The target is a bacterial nucleotidyl transferase of the AbiEii/AbiGii toxin family.

Target sequence: MATELEILRVVSDRLTTQGLAFMLTGSFALAFYATPRMTRDLDLVVALVEADVEGLVAAFEADFYIDADAARSAIRTEQLFNLMHLASGIKVDLIVRKAAPYRQLEFSRRQAVDLAGIRTWIVSREDLILSKLVWARDSGSELQLRDVRALLDTTADSGYLRDWAARLGVSALLEKVSS

Starting minibinder: MRRAEFVRVFERIAAHSRPARAFLEELRERGPEEAVEVIRRLKSPLLERTVRAFMRVHGARSLEEFLRRLFAE

Predicted starting complex, target first:
């Protein structure tokens, strides 16, 4: 059975071969920066347009469940669609990069990393914090705030965080977890 | 491949695919023969491709026989 890391390598390599820019985010990205917690899913933000769908399907259909219509719908609505690795059942959420200015900035700040021997791209620590704060505001999730506390350390750019927390309407939450 | 692994994989697909959900439900309720018939009846290219790829990656020659083996007591 393939592991989540093996699937990250496969997906990263195939997206790169297709010339598609992407970044790892979500709980697996949290494990890179902080204490890991169990996760079975991979979350990648991908810069996609509808013209990319045919190549994407061809790259994945031999060993993943992939639905071309779901991909097209996600691109049109700036949502997500899933890949499922058929041998392992590992789910990969492909999140379409949104046009909103902050989401473009976030994506531009993605970092090339070696994650356990896998060359890939990851969301910045600061942007992961901001994304979790927005999620926590919208959902009330204490898990997201716990994740933010785990991500905060002395290396985080506090100026960037405060500026964008204000712009995103999450300053109160950032203050709460910073104390 | 074991029954639990098969079910786990197809449950995840079924969450996002009505044809896959129908297939899995029929397999659970009526068994392999009826589930294979659902694939034929639905005529879903996505489900057919998914099942074919699944059989290829797991080395199965006959879907009905493979499923019968997995769901026998």
């Amino acid at each position: 059975m393939a592991t989540e890391l093996e699937i990250l390598r496969v997906v990263s390599d195939r997206l790169t071969t297709q010339g598609l820019a992407f970044m790892l985010t979500g709980s697996f990205a949290l494990a890179f920066y902080a204490t890991p917690r169990m996760t079975r899913d991979l979350d990648l933000v991908v810069a996609l347009v509808e013209a990319d769908v045919e190549g994407l399907v061809a790259a994945f259909e031999a060993d993943f469940y992939i639905d071309a219509d779901a991909a097209r719908s996600a691109i049109r609505t700036e949502q997500l669609f899933n890949l499922m690795h058929l041998a392992s059942g590992i789910k990969v959420d492909l999140i379409v990069r949104k046009a909103a200015p902050y989401r473009q900035l976030e994506f531009s700040r993605r970092q090339a990393v070696d994650l356990a021997g896998i060359r890939t791209w990851i969301v910045s620590r600061e942007d992961l914090i901001l994304s979790k704060l927005v999620w926590a505001r919208d959902s009330g999730s204490e898990l997201q705030l716990r994740d933010v506390r785990a991500l905060l350390d002395t290396t985080a750019d506090s100026g960037y965080l405060r500026d964008w927390a204000a712009r995103l309407g999450v300053s109160a939450l950032l203050e709460k977890v910073s104390s | 491949m074991r029954r639990a692994e098969f079910v786990r994989v197809f449950e995840r697909i079924a969450a996002h695919s009505r044809p896959a959900r129908a297939f899995l439900e029929e397999l659970r309720e009526r068994g392999p023969e009826e589930a294979v018939e659902v694939i034929r009846r639905l005529k879903s290219p996505l489900l057919e491709r998914t099942v074919r790829a699944f059989m290829r990656v797991h080395g199965a020659r006959s879907l009905e026989e493979f499923l019968r083996r997995l769901f026998a007591e």

All structures and effects on binding are a prediction model's presumably reasonable guesses, not measurements.

The first mutant carries His16→Tyr in the binder's helix 1, and predicted affinity increases. The histidine lies against the target's Asn82 and hydrogen-bonds to it. Tyrosine gives up that bond but keeps the contact and also reaches the target's Met84, so the gain plausibly comes from a longer aromatic side chain covering nonpolar surface. This mutant becomes the incumbent, the design to which further mutations are added.

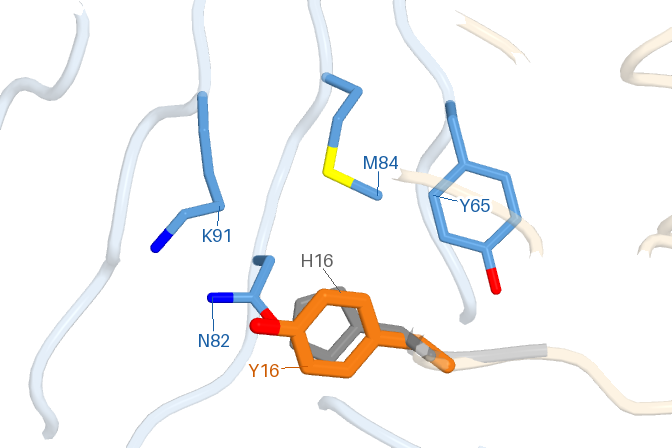
His16→Tyr, with the old side chain in gray, the new one in orange, and target residues Tyr65, Asn82, Met84 and Lys91 in blue. The close-ups each come from a single predicted structure, whose polar contacts are dashed; the discussion ignores those that don't recur across predictions.

His58→Lys, in helix 4, is expected to reduce affinity. The histidine only grazes the target's Leu86 and Ala87, but lysine finds no lasting partner at all. A compact ring may suit this nonpolar stretch of loop better than a flexible, charged chain, and His58 stays.

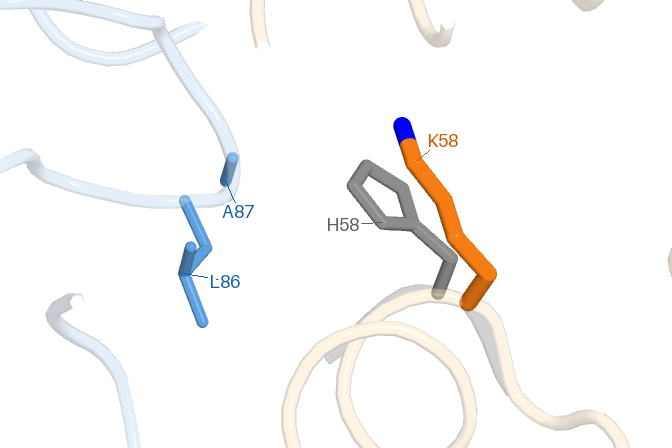
His58→Lys beside target residues Leu86 and Ala87.

With Glu5→Leu in helix 1, the modelled interaction gets stronger. Glutamate has no stable contact with the target, whereas leucine rests against its Ser88, and the binder's Tyr16 picks up a hydrogen bond to target Asn82. Leucine is probably easier to shield from water at this edge than a carboxylate. Leu5 joins Tyr16 in the incumbent.

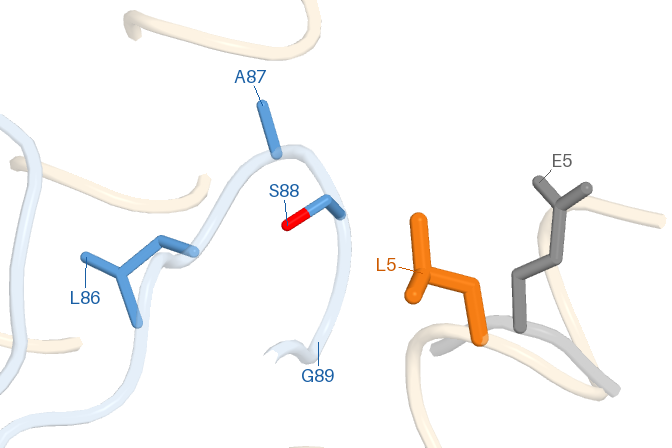
Glu5→Leu with target residues Leu86, Ala87, Ser88 and Gly89.

Leu67→Ala, in the binder's helix 5, is predicted to be helpful. Neither side chain makes a steady contact with the target, so any effect is presumably indirect, perhaps through how the helices settle. The binder's Val9 gains contacts with target Ser88 and Gly89, and its Tyr16 takes over from its Arg12 against target Lys91. Meanwhile, target Ser88 loses its contact with binder Leu5 and its backbone hydrogen bond with binder Arg8. Ala67 is carried forward.

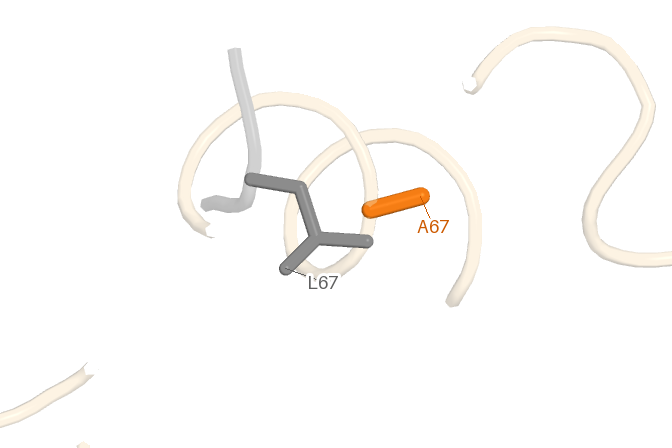
Leu67→Ala, with no target residue near enough to be drawn.

Predicted affinity decreases with Val9→Ile in helix 1. Valine nestles against the target's Leu86, Ser88 and Gly89, while isoleucine loses Ser88. Among other shifts, the binder's Ser17 lets go of target Tyr65. The added carbon may be enough to nudge the helix out of position, and valine is retained.

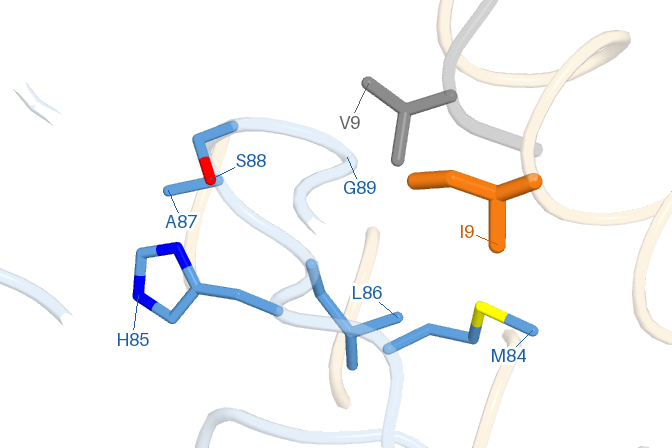
Val9→Ile with the target segment from Met84 to Gly89.

Arg12→Lys, also in helix 1, leaves predicted affinity about the same. Arginine forms a salt bridge with the target's Asp41, lies along Met84 and hydrogen-bonds to the backbone of Gly89. Lysine preserves the positive charge but only the backbone bond, and the contacts do not explain why the losses cost so little. The incumbent keeps Arg12.

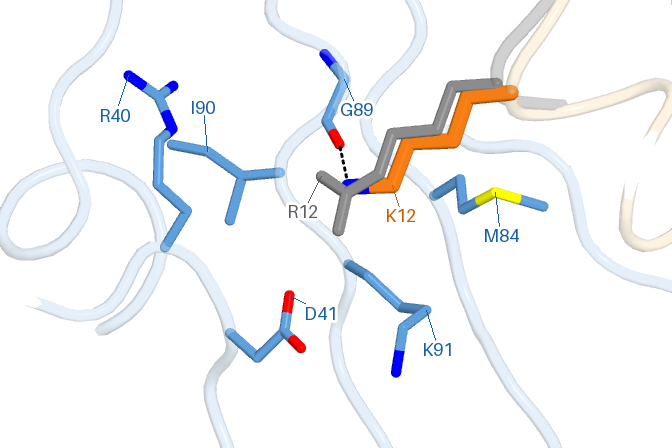
Arg12→Lys among target residues including Asp41, Met84, Gly89 and Lys91.

In helix 5, Leu70→Tyr is predicted to be harmless, though no improvement. Neither residue engages the target, which fits a position away from the interface that can accommodate a larger side chain. The mutation is not adopted.

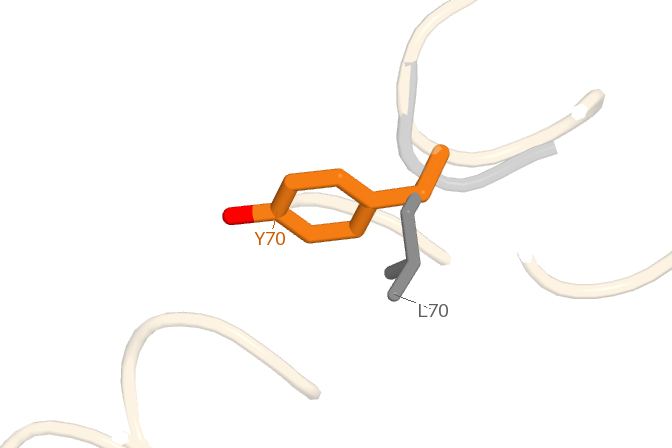
Leu70→Tyr, with no target residue within drawing range.

The modelled interaction weakens with Phe54→His in helix 4. Phenylalanine presses against the target's Leu86, which histidine hardly reaches. A smaller, more polar ring is likely a poorer partner for a leucine side chain, so Phe54 remains.

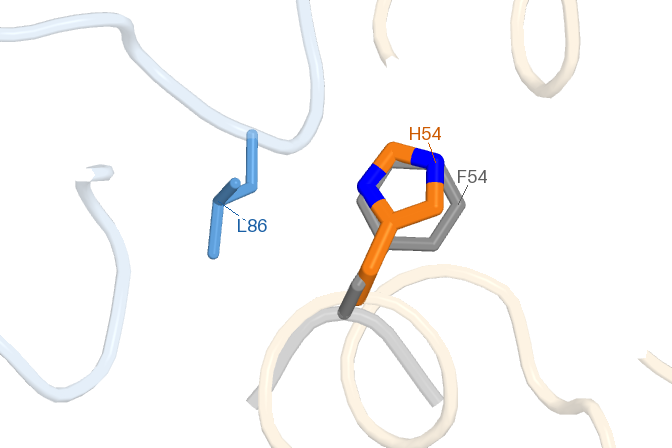
Phe54→His next to target Leu86.

Tyr16→Trp is expected to lower affinity. In the incumbent, tyrosine lies across the target's Met84 and Lys91; tryptophan loses both and merely brushes Asn82. Being aromatic is apparently not enough, and the broader indole may not fit against these strands. Tyrosine stays.

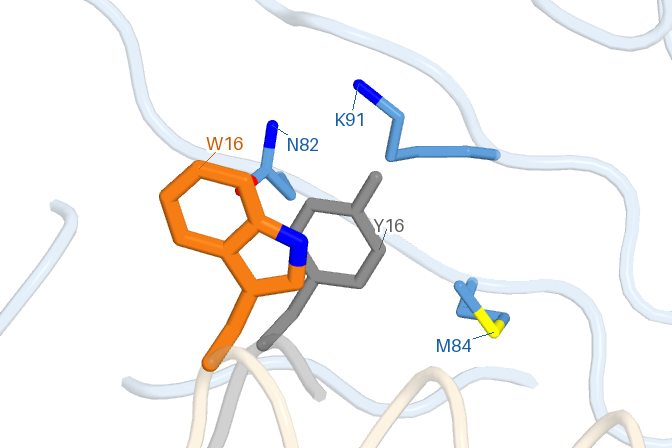
Tyr16→Trp with target residues Asn82, Met84 and Lys91.

Ser17→Asp, in the loop after helix 1, is predicted to be harmful. Both residues touch the target's Tyr65 and hydrogen-bond to it, but aspartate also brings a negative charge close to the target's Asp67. Repulsion is the likely cost, showing how a mutation can keep a hydrogen bond and still be at odds with its surroundings. The incumbent is unchanged.

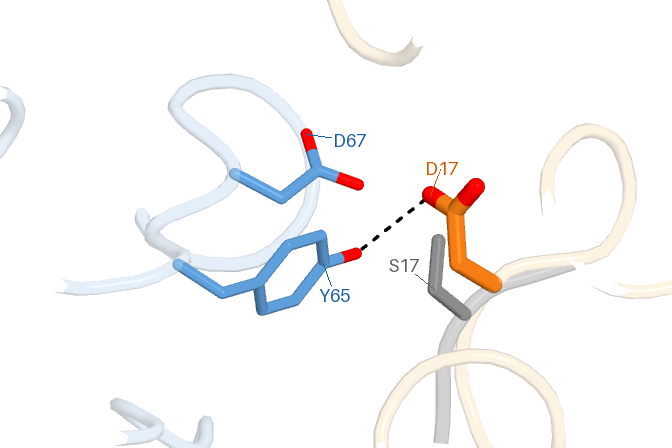
Ser17→Asp with target residues Tyr65 and Asp67.

With Tyr16→Asn, predicted affinity falls. The tyrosine's contacts with target Met84 and Lys91 disappear, and asparagine establishes nothing durable in their place. It seems too short and polar to cover the surface that the ring does, and it is set aside.

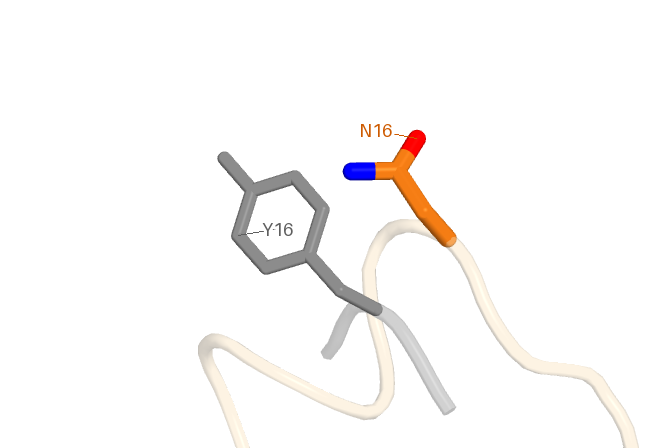
Tyr16→Asn, with the old binder laid onto the new pose and no target residue close enough to be drawn.

Tyr16→Lys makes the modelled interaction much weaker. Lysine abandons the target's Met84 and Lys91 and only skims Asn82, while the binder's Ser17 loses its hydrogen bond to target Tyr65. Beyond the loss of the ring, a positive charge may be unwelcome near target Lys91. Taken with histidine, tryptophan and asparagine, this suggests a site that favors an uncharged ring of tyrosine's shape, and Tyr16 is kept.

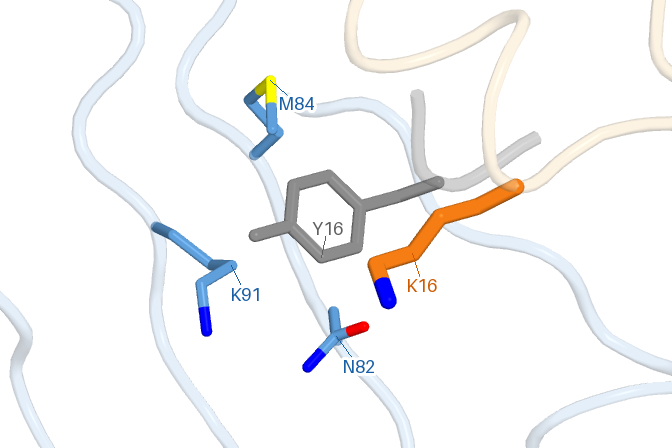
Tyr16→Lys with target residues Asn82, Met84 and Lys91.

Val9→Phe is expected to reduce affinity sharply. Phenylalanine still meets the target's Ser88 and Gly89 but trades Leu86 for Ala87, as though the ring cannot fit where valine sits. As with isoleucine, extra bulk appears to be the problem, and here the larger side chain brings the larger penalty. Val9 stays.

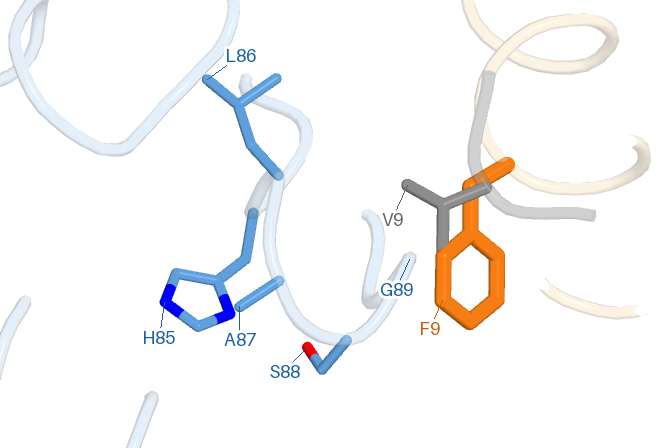
Val9→Phe with the target segment from His85 to Gly89.

Predicted affinity drops steeply with Phe54→Lys. The mutant cannot be placed on the target with any certainty, so there are no new contacts to interpret. Since phenylalanine covers target Leu86 and histidine also does worse, a reasonable inference is that this position needs a hydrophobic side chain and tolerates charge poorly. The incumbent keeps Phe54.

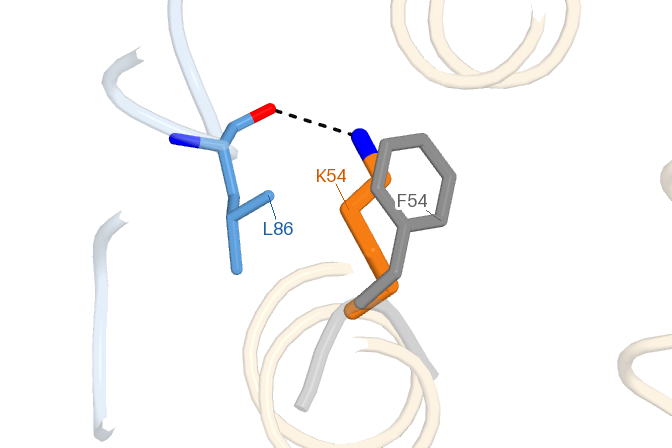
Phe54→Lys with target Leu86.

Leu46→Met, in helix 4, weakens the modelled interaction. Methionine touches the same target residues as leucine, Tyr65 and Asp67, but Tyr65 loses its hydrogen bond with binder Ser17 and its contact with binder Thr50. The branched leucine may hold this cluster together better than a flexible methionine, and it is retained.

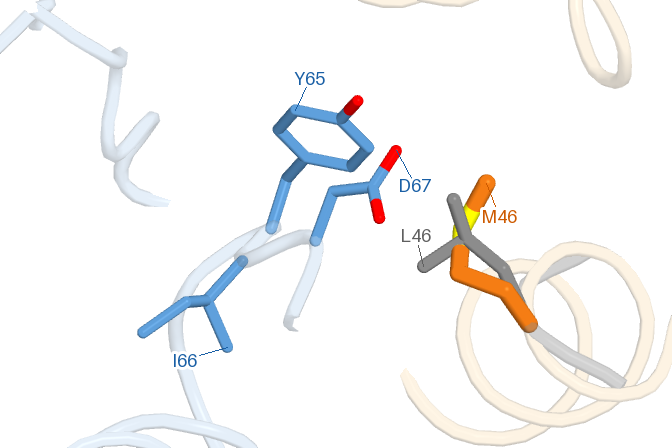
Leu46→Met with target residues Tyr65, Ile66 and Asp67.

Val57→Trp, further along helix 4, is predicted to be very harmful. Tryptophan keeps valine's contacts with the target's Leu86 and Ala87, reaches Asp63 and adds a hydrogen bond to the backbone of Ala62. These contacts do not explain the loss, although fitting so large a ring could strain the interface. Valine remains.

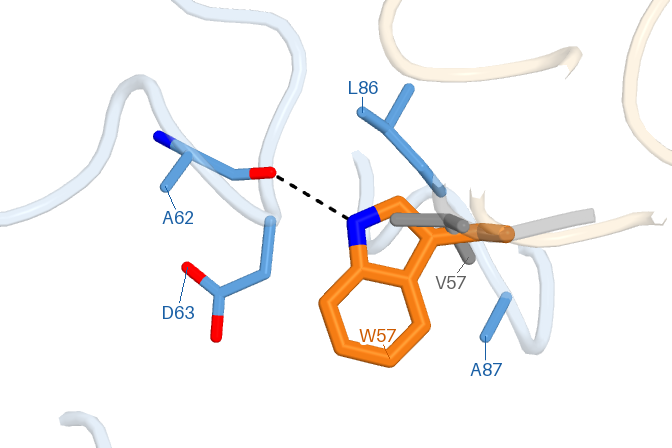
Val57→Trp with target residues Ala62, Asp63, Leu86 and Ala87.

The best design overall combines Glu5→Leu, His16→Tyr and Leu67→Ala. Its interface is modelled with confidence, and its predicted affinity is far higher than that of the starting design.

Final sequence: MRRALFVRVFERIAAYSRPARAFLEELRERGPEEAVEVIRRLKSPLLERTVRAFMRVHGARSLEEFARRLFAE

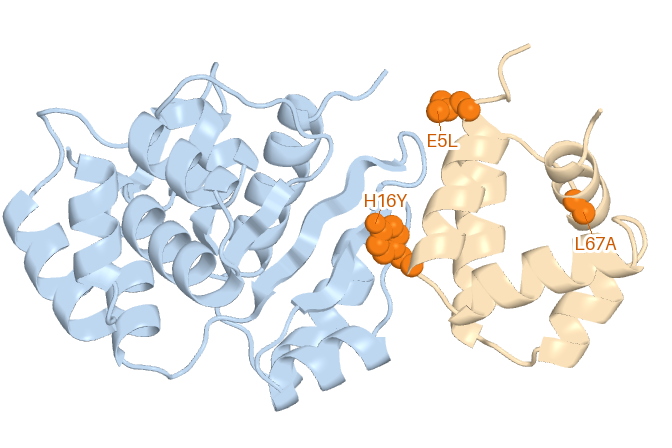
The whole final complex, with the target in pale blue, the binder in pale orange and the side chains that differ from the start as orange spheres.

The predictions favor a binder that covers the target's Met84, the segment from Leu86 to Gly89, and Tyr65 with closely fitting side chains. On helix 1, that means a small valine at 9, tyrosine at 16 against target Met84 and Lys91, and leucine over glutamate at 5, although the leucine's own contact does not persist. Position 12 accepts arginine or lysine, either of which bonds to the backbone of target Gly89.

Around target Tyr65, the preference is for a neutral serine at binder position 17 and leucine at 46. The binder's Ile13 and Thr50 also touch that tyrosine, and its Arg49 pairs with target Glu61, but these positions are untested. Facing target Leu86 and Ala87, the favored binder residues are a hydrophobic Phe54, a compact Val57 and His58. Away from the interface, alanine does better than leucine at binder position 67.

The changes to avoid, by these predictions, are extra bulk at 9 or 57, a polar or charged residue at 54, lysine at 58, a negative charge near target Asp67, and a bulkier, shorter or positively charged replacement for the binder's Tyr16.